# Reading a minibinder's interface with phosphoglycerate mutase

The starting design is an 82-residue helical minibinder set against a bacterial phosphoglycerate mutase. The structures and binding effects described here all come from computation, with no experiment behind them.

Target: MTKILLTRHGHVDGIRPARFRGRAELELTERGLAQADALAKRIAATWKPVAVFTSPLHRCVLTGDKIAAACGIKGEIRDGLGDIDYGAWQMRTHDEVKAESPDAYQQWHAAPHLTRFPEGESLQDVVARATDVLREALLRYPEQTVVLVGHDSVNRVLLLQLLDMPLAAYWRLVQDPCTLNEIDVSAMGDVVVRRVNDTSHLDQA

Starting design: VEERIEAVKEEAIALMEEKGVEPERAREIVDIMFHNFRFFLRRGDDEEEFEKTYRELREDVEWAAEEIAKGLLTTPVLRSLF

A model of the two together, with the target as the first chain:
């Protein structure tokens, strides 16, 4: 089996007002950098990853670089791990979108699997490209450990895919900044989910 | 430190209740927003670090309470921010 360590970037700036961030570039905060250091230390101390694949967004590249450096390897960008493209909603506030398109806003929360963002993606698009990255990891690194650095959107749809759950369950999964998910996956479709949304490396005083 | 963290969490919960957030919901929200608070106190009981950390989160609490009153911050959105 391939061991997949599925992670998320650290805390980023610009949380107020709440926006549809998606593929917009946002800076890691000092807190986000500290979270990434703690995650990198845990991964290097616990496993021996042979590859780190990251989203092309800088918040994921920087998080992945800390992990890769701690493990003595190099990070590699994979476009398939990029955040969901909110299209016309990119960088719009939730307040603005709710006021201008209330039915579409409600649909995203009530039935995310039926939403396509104007000029953007659907959850079906995200799971398709993210699963291509997973297939690459399975083919190249049997019996080895691979780290994936993504976003809450990408991580949720990959976890749903690996759990044989429908995309309608999207909002049932939590993916905190610098969280760790641990999954064993075979090319024959055997899956063991060992950890979901584990942030114990951030529980230190 | 743990007693101080609980004290500021209770203060934040009270602020959300003042803005009309239901008590159980307010506690859930504060738990989400403060889950990394202890981690960022790397210097232990440093008073300046505690004050800075709480001041930053208190502003977020006031903002979040208003957004929740508008029906904007769902639990998944809130978790993506903190």
């Amino acid at each position: 089996m391939t061991k997949i360590l599925l992670t998320r970037h650290g805390h980023v700036d610009g949380i107020r007002p709440a926006r549809f961030r998606g593929r917009a570039e946002l800076e890691l905060t000092e807190r986000g950098l500290a979270q990434a250091d703690a995650l990198a230390k845990r991964i290097a101390a616990t496993w021996k990853p042979v590859a780190v694949f990251t989203s092309p967004l800088h918040r994921c590249v920087l998080t992945g670089d800390k992990i890769a450096a701690a493990c003595g390897i190099k990070g590699e960008i994979r476009d398939g791990l990029g955040d969901i493209d909110y299209g016309a909603w990119q960088m719009r506030t939730h307040d603005e979108v709710k006021a201008e398109s209330p039915d579409a806003y409600q649909q995203w929360h009530a039935a995310p699997h039926l939403t396509r963002f104007p000029e953007g993606e659907s959850l079906q698009d995200v799971v398709a490209r993210a699963t291509d990255v997973l297939r690459e990891a399975l083919l190249r690194y049997p019996e080895q450990t691979v780290v994936l650095v993504g976003h809450d959107s990408v991580n949720r749809v990959l976890l749903l895919q690996l759990l044989d759950m429908p995309l309608a369950a999207y909002w049932r999964l939590v993916q905190d900044p610098c969280t760790l998910n641990e999954i064993d996956v075979s090319a024959m479709g055997d899956v063991v989910v060992r950890r979901v949304n584990d942030t114990s490396h951030l529980d230190q005083a | 430190v743990e007693e101080r963290i609980e004290a500021v969490k209770e203060e934040a919960i009270a602020l959300m209740e003042e803005k009309g957030v239901e008590p159980e919901r307010a506690r859930e929200i504060v738990d989400i927003m403060f889950h990394n608070f202890r981690f960022f106190l790397r210097r232990g009981d440093d008073e300046e670090e505690f004050e800075k950390t709480y001041r930053e989160l208190r502003e977020d609490v006031e903002w979040a309470a208003e957004e929740i009153a508008k029906g904007l911050l769902t639990t998944p959105v809130l978790r993506s921010l903190f």

On the binder's second helix, Phe39 and Phe40 rest against the target helix carrying Arg31 and Gln35. On the third, Glu59 and Asp60 form salt bridges with target Arg16, while Trp63 lies along the same loop. The fourth helix and tail reach target Trp171, Val174 and Ile15.

Each variant is compared with the parent sequence, the best design up to that point. Residues belong to the binder unless labelled as the target's.

## The tail and the binder's loops

Phe82 to Asn seems, in the model, to hurt binding. The terminal phenylalanine lies against target Ile15, whereas the variant has no reliable placement. In this parent, a small amide may be a poor replacement for that hydrophobic contact. The parent stays.

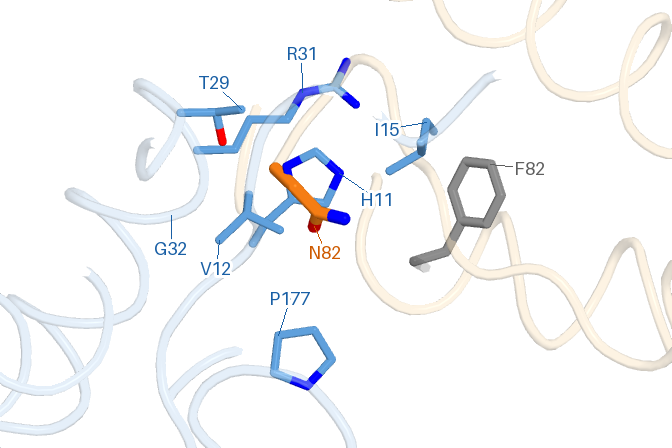
Phe82 to Asn, overlaid on the parent's pose near target Ile15 and Arg31, with the old side chain gray, the new one orange and target residues blue. In every panel, a dashed line is a polar contact in that particular model; a bond that most other predictions lack is treated as absent in the text.

Checked in silico, Arg38 to Met with Leu81 to Asp looks like a downgrade. Arg38, on the second helix, only grazes target Asp203, while Leu81, on the fourth, meets target Ile15. The model cannot settle the variant's position. Placing a charge against isoleucine is plausibly costly, though either substitution could be responsible, and neither is kept.

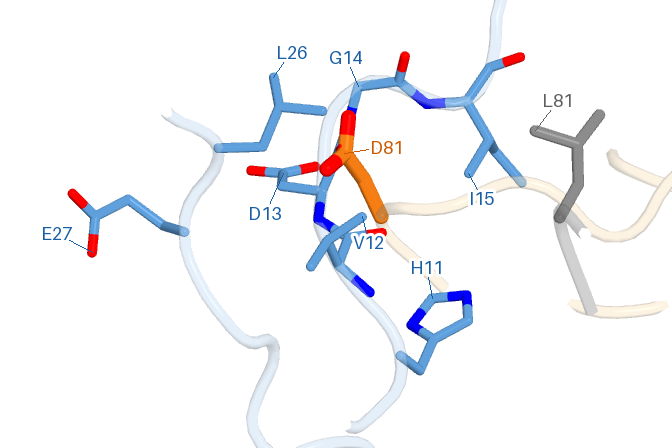
Leu81 to Asp, overlaid on the parent's pose near target Gly14 and Ile15.

Together, Leu57 to Asp, Glu59 to Ile, Arg79 to Ile and Leu81 to Val are expected to weaken binding. Leu57 only brushes target Arg31, but isoleucine cannot reproduce Glu59's salt bridge to target Arg16. The other two alter side chains touching target Val174 and Ile15. With no dependable pose to assign blame, all four are dropped.

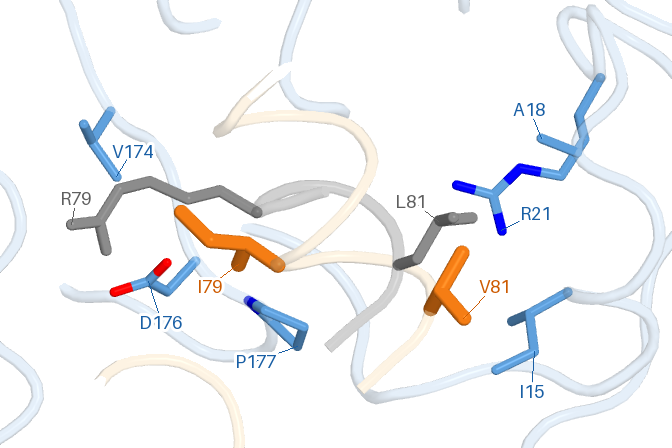
Arg79 to Ile and Leu81 to Val, overlaid on the parent's pose near target Val174 and Ile15.

Arg42 to Trp with Gly71 to Ala is a predicted loss for binding, so the parent stands. Both sit in loops: Arg42 has no lasting target contact, and Gly71 just reaches target Lys98. The variant's placement is uncertain, and such sparse contacts do not explain the result.

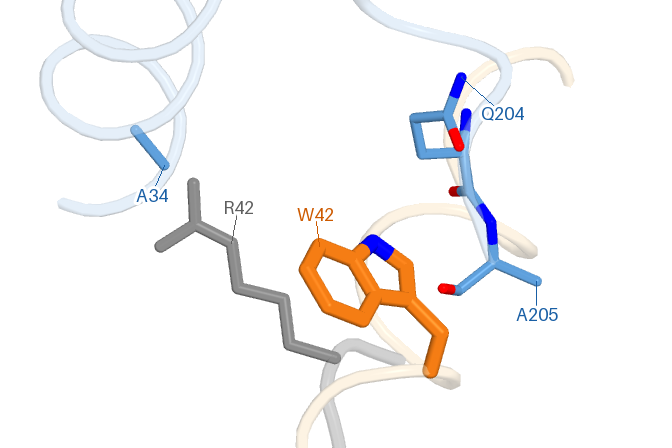
Arg42 to Trp, overlaid on the parent's pose near target Ala34, Gln204 and Ala205.

## The fourth helix and its neighbours

According to the prediction, Arg79 to His makes the binder better at holding the target. Histidine preserves the contact with target Val174 and adds packing and a hydrogen bond with target Asp176. The compact ring seems to suit this mixed nonpolar and acidic spot. Elsewhere, Lys70 gains a salt bridge to target Asp95, while Val77 leaves target His94. His79 enters the parent sequence.

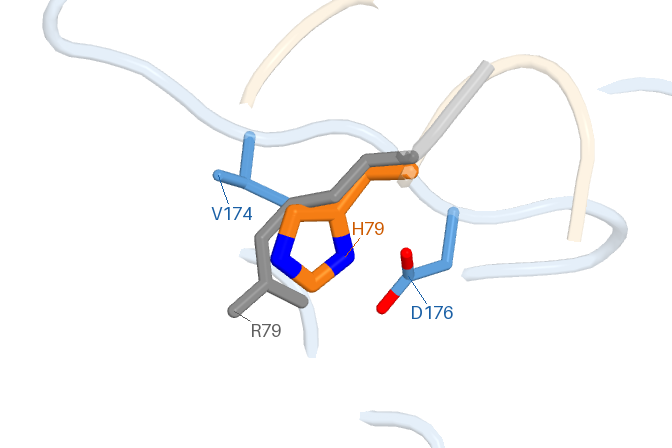
Arg79 to His beside target Val174 and Asp176.

Leu72 to Arg with Phe82 to His seems to hurt modelled binding badly. Leu72, in the loop before the fourth helix, nestles against target His94, Asp95 and Tyr105, and Phe82 covers target Ile15. Making both more polar may undermine that packing, but no trustworthy pose emerges to confirm it. Both are discarded.

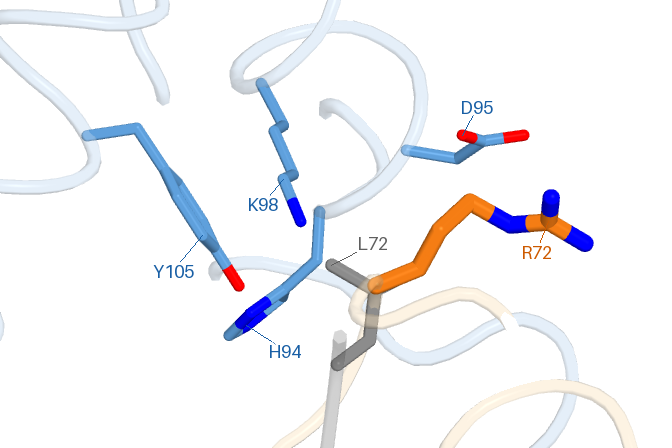
Leu72 to Arg, overlaid on the parent's pose near target His94, Asp95, Lys98 and Tyr105.

In silico, His35 to Lys with Leu81 to Tyr looks like an upgrade. On the second helix, lysine retains histidine's contact with target Asp176 and brings a complementary charge. Tyrosine extends leucine's contact with target Ile15 to Ala18 and Arg21, and hydrogen-bonds to the backbone of target Arg19. Either could contribute, even as Ser80 loses hydrogen bonds to target Arg8 and Arg21. Both carry forward.

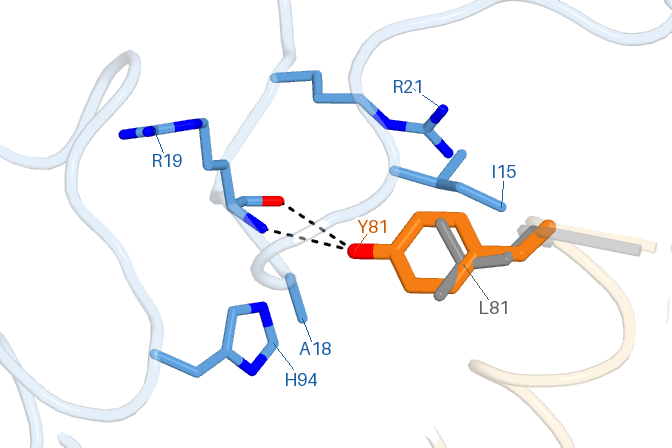
Leu81 to Tyr among target Ile15, Ala18, Arg19 and Arg21.

Asn36 to Gly with Pro76 to Val is expected to weaken binding greatly. Glycine gives up asparagine's contact with target Leu202 and may also loosen the second helix. Valine still meets target Trp171, but the backbone hydrogen bond from position 76 to target Arg156 disappears. The two effects cannot be separated here, and the parent is retained.

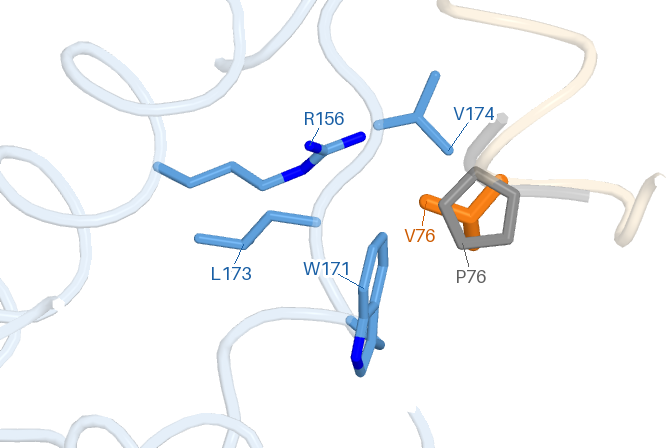
Pro76 to Val near target Arg156, Trp171 and Val174.

Phe40 to Met with Val77 to Glu is a computed gain for binding. Methionine keeps phenylalanine's contact with target Arg31 but lets go of target Gln35. Where valine scarcely reaches target Trp171, the longer glutamate lies against it and hydrogen-bonds to target His109. That added reach may help, although it is not tested alone. Both join the parent sequence.

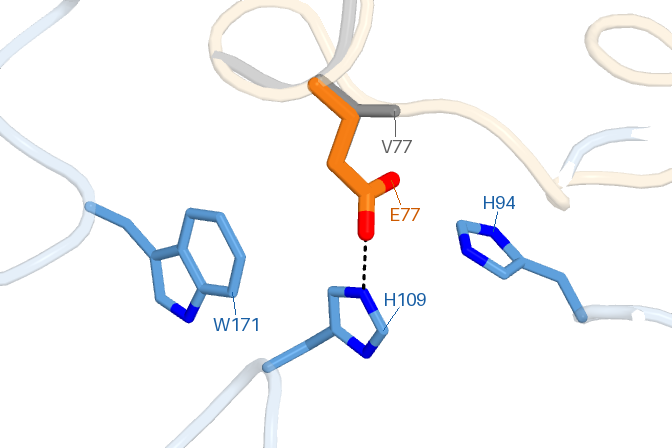
Val77 to Glu near target His94, His109 and Trp171.

## Around the target's Ile15 loop

According to the prediction, Ala12 to Val, Trp63 to Tyr, Pro76 to Val and Phe82 to Asn together improve the binder's hold. Position 12, on the first helix, remains off the interface. Tyr63 keeps tryptophan's packing on target Ile15, Arg16 and Pro17, and adds a hydrogen bond to the backbone of target Ala18. Val76 touches target Val174 as well as Trp171. Asn82 trades contact with target Ile15 for hydrogen bonds to target Gln35 and Asp176, while Met33 and Asp60 now meet that isoleucine.

All four are kept. Val76 and Asn82 both appeared in rejected variants, so their value evidently depends on the surrounding sequence.

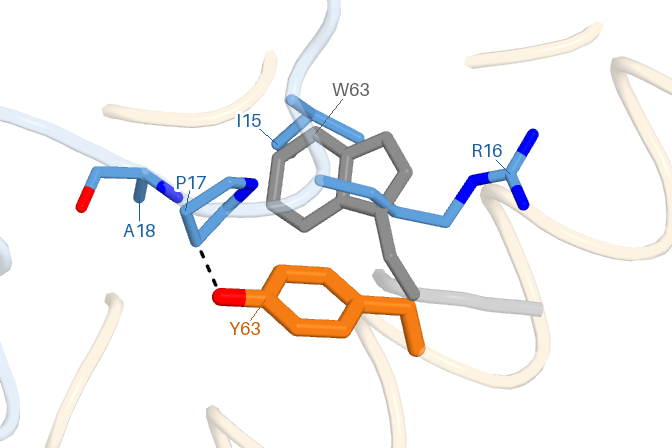
Trp63 to Tyr along target Ile15, Arg16, Pro17 and Ala18.

Met33 to Ala seems to hurt predicted binding severely and is rejected. Methionine reaches from the second helix to target Ile15, and with alanine the model finds no convincing pose. This lone substitution suggests that the long nonpolar side chain matters, whether by covering the isoleucine or by supporting the binder's fold.

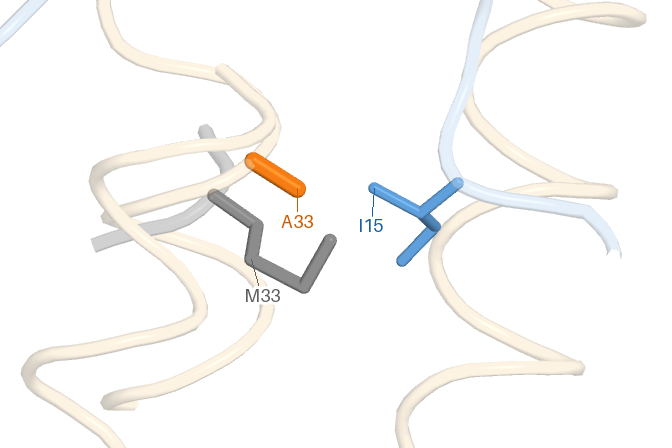
Met33 to Ala, overlaid on the parent's pose beside target Ile15.

Checked computationally, Arg42 to Glu with Tyr81 to Phe looks like a downgrade. Position 42 shifts from skimming target Glu30 and Ala34 to touching target Gln204. Phenylalanine retains much of tyrosine's packing but loses target Gly14. Met33 and Leu73 also leave target Ile15, and Lys35 loses its salt bridge to target Asp176. This wider rearrangement may explain the decline, and the parent stays.

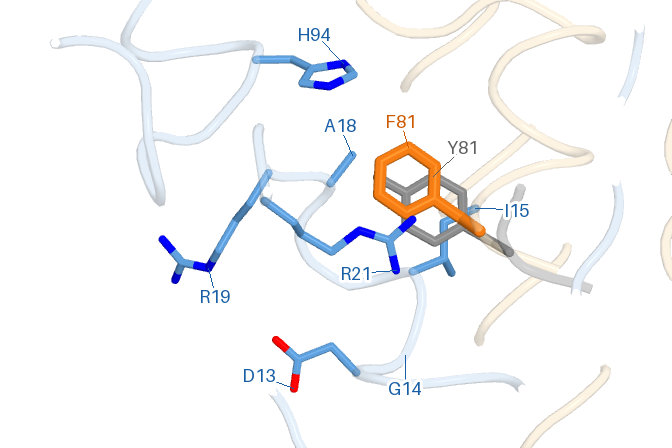
Tyr81 to Phe near target Gly14, Ile15, Ala18 and Arg21.

## The target's Asp176 region and the periphery

Val1 to Leu, Val61 to Ala, His79 to Arg and Asn82 to Phe are jointly expected to weaken binding. The first two have no steady target contact. Arg79 forms a salt bridge with target Asp176, but the bonds that His79, Asn82 and Lys35 made to it disappear. Phe82 returns to target Ile15 as Met33 leaves it. One new salt bridge apparently cannot repay these changes, and none is adopted.

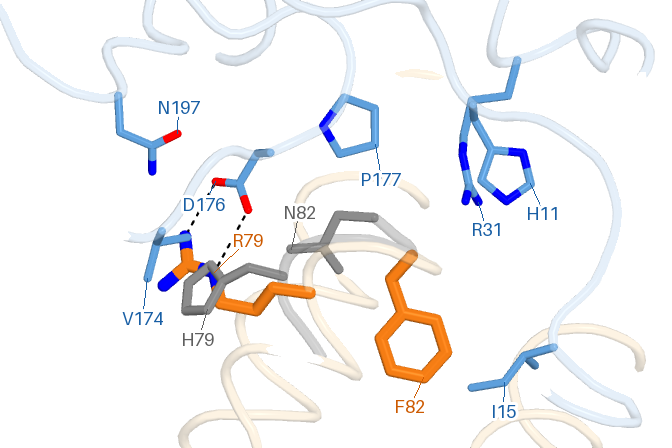
His79 to Arg and Asn82 to Phe near target Ile15, Arg31, Val174 and Asp176.

Asp46 to Thr is a large predicted loss for binding and is not kept. Neither side chain at this loop position holds any target residue, yet Met33 loses target Ile15, Tyr81 loses target Gly14, and Asn82 loses its bond to target Gln35. Direct contacts offer no explanation; aspartate may help set the binder's shape.

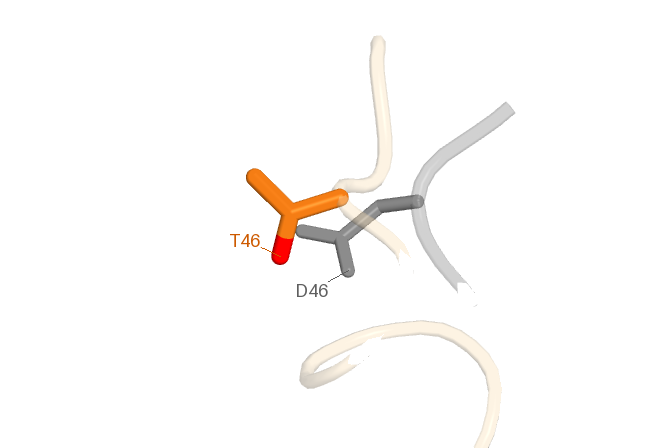
Asp46 to Thr, with no target residue near enough to be drawn.

According to the prediction, Asn36 to Ser, Met40 to Phe, Gly71 to Ile and Glu77 to Tyr make the binder far worse at holding the target. Asn36 and Gly71 touch it only lightly, Met40 rests on target Arg31, and Glu77 engages target His109 and Trp171. Bulkier side chains might crowd these sites, but the pose is too uncertain to tell. The parent remains.

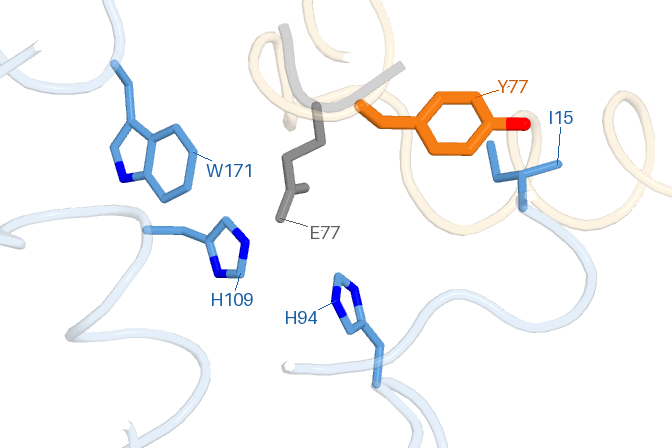
Glu77 to Tyr, overlaid on the parent's pose near target His109 and Trp171.

## What this target asks of a binder

The best design carries Val12, Lys35, Met40, Tyr63, Val76, Glu77, His79, Tyr81 and Asn82. Its interface is confidently modelled, and its predicted binding is far better than that of the starting design.

Final design: VEERIEAVKEEVIALMEEKGVEPERAREIVDIMFKNFRFMLRRGDDEEEFEKTYRELREDVEYAAEEIAKGLLTTVELHSYN

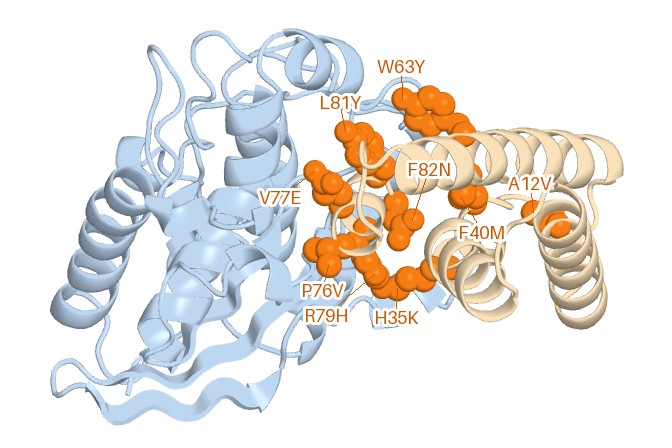
The final complex, with the target pale blue, the binder pale orange and side chains that differ from the start as orange spheres.

The predictions favor surrounding target Ile15 with substantial nonpolar surface from Met33, Tyr63, Leu73 and Tyr81, while acidic Glu59 and Asp60 pair with target Arg16. Around target Asp176, they favor a positive charge at 35 and compact hydrogen-bonding side chains at 79 and 82. Val76 and Glu77 share target Trp171, with the glutamate also reaching target His109. Phe39 and Met40 supply hydrophobic packing on the target's Arg31 helix, and Leu72 rests by target Asp95 and Lys98.

The clearest changes to avoid are shortening Met33 to alanine and replacing Asp46 with threonine, each very costly in the model on its own. Small residues at 36, arginine at 72 and aspartate at 81 are also suspect, although they appear only alongside other substitutions.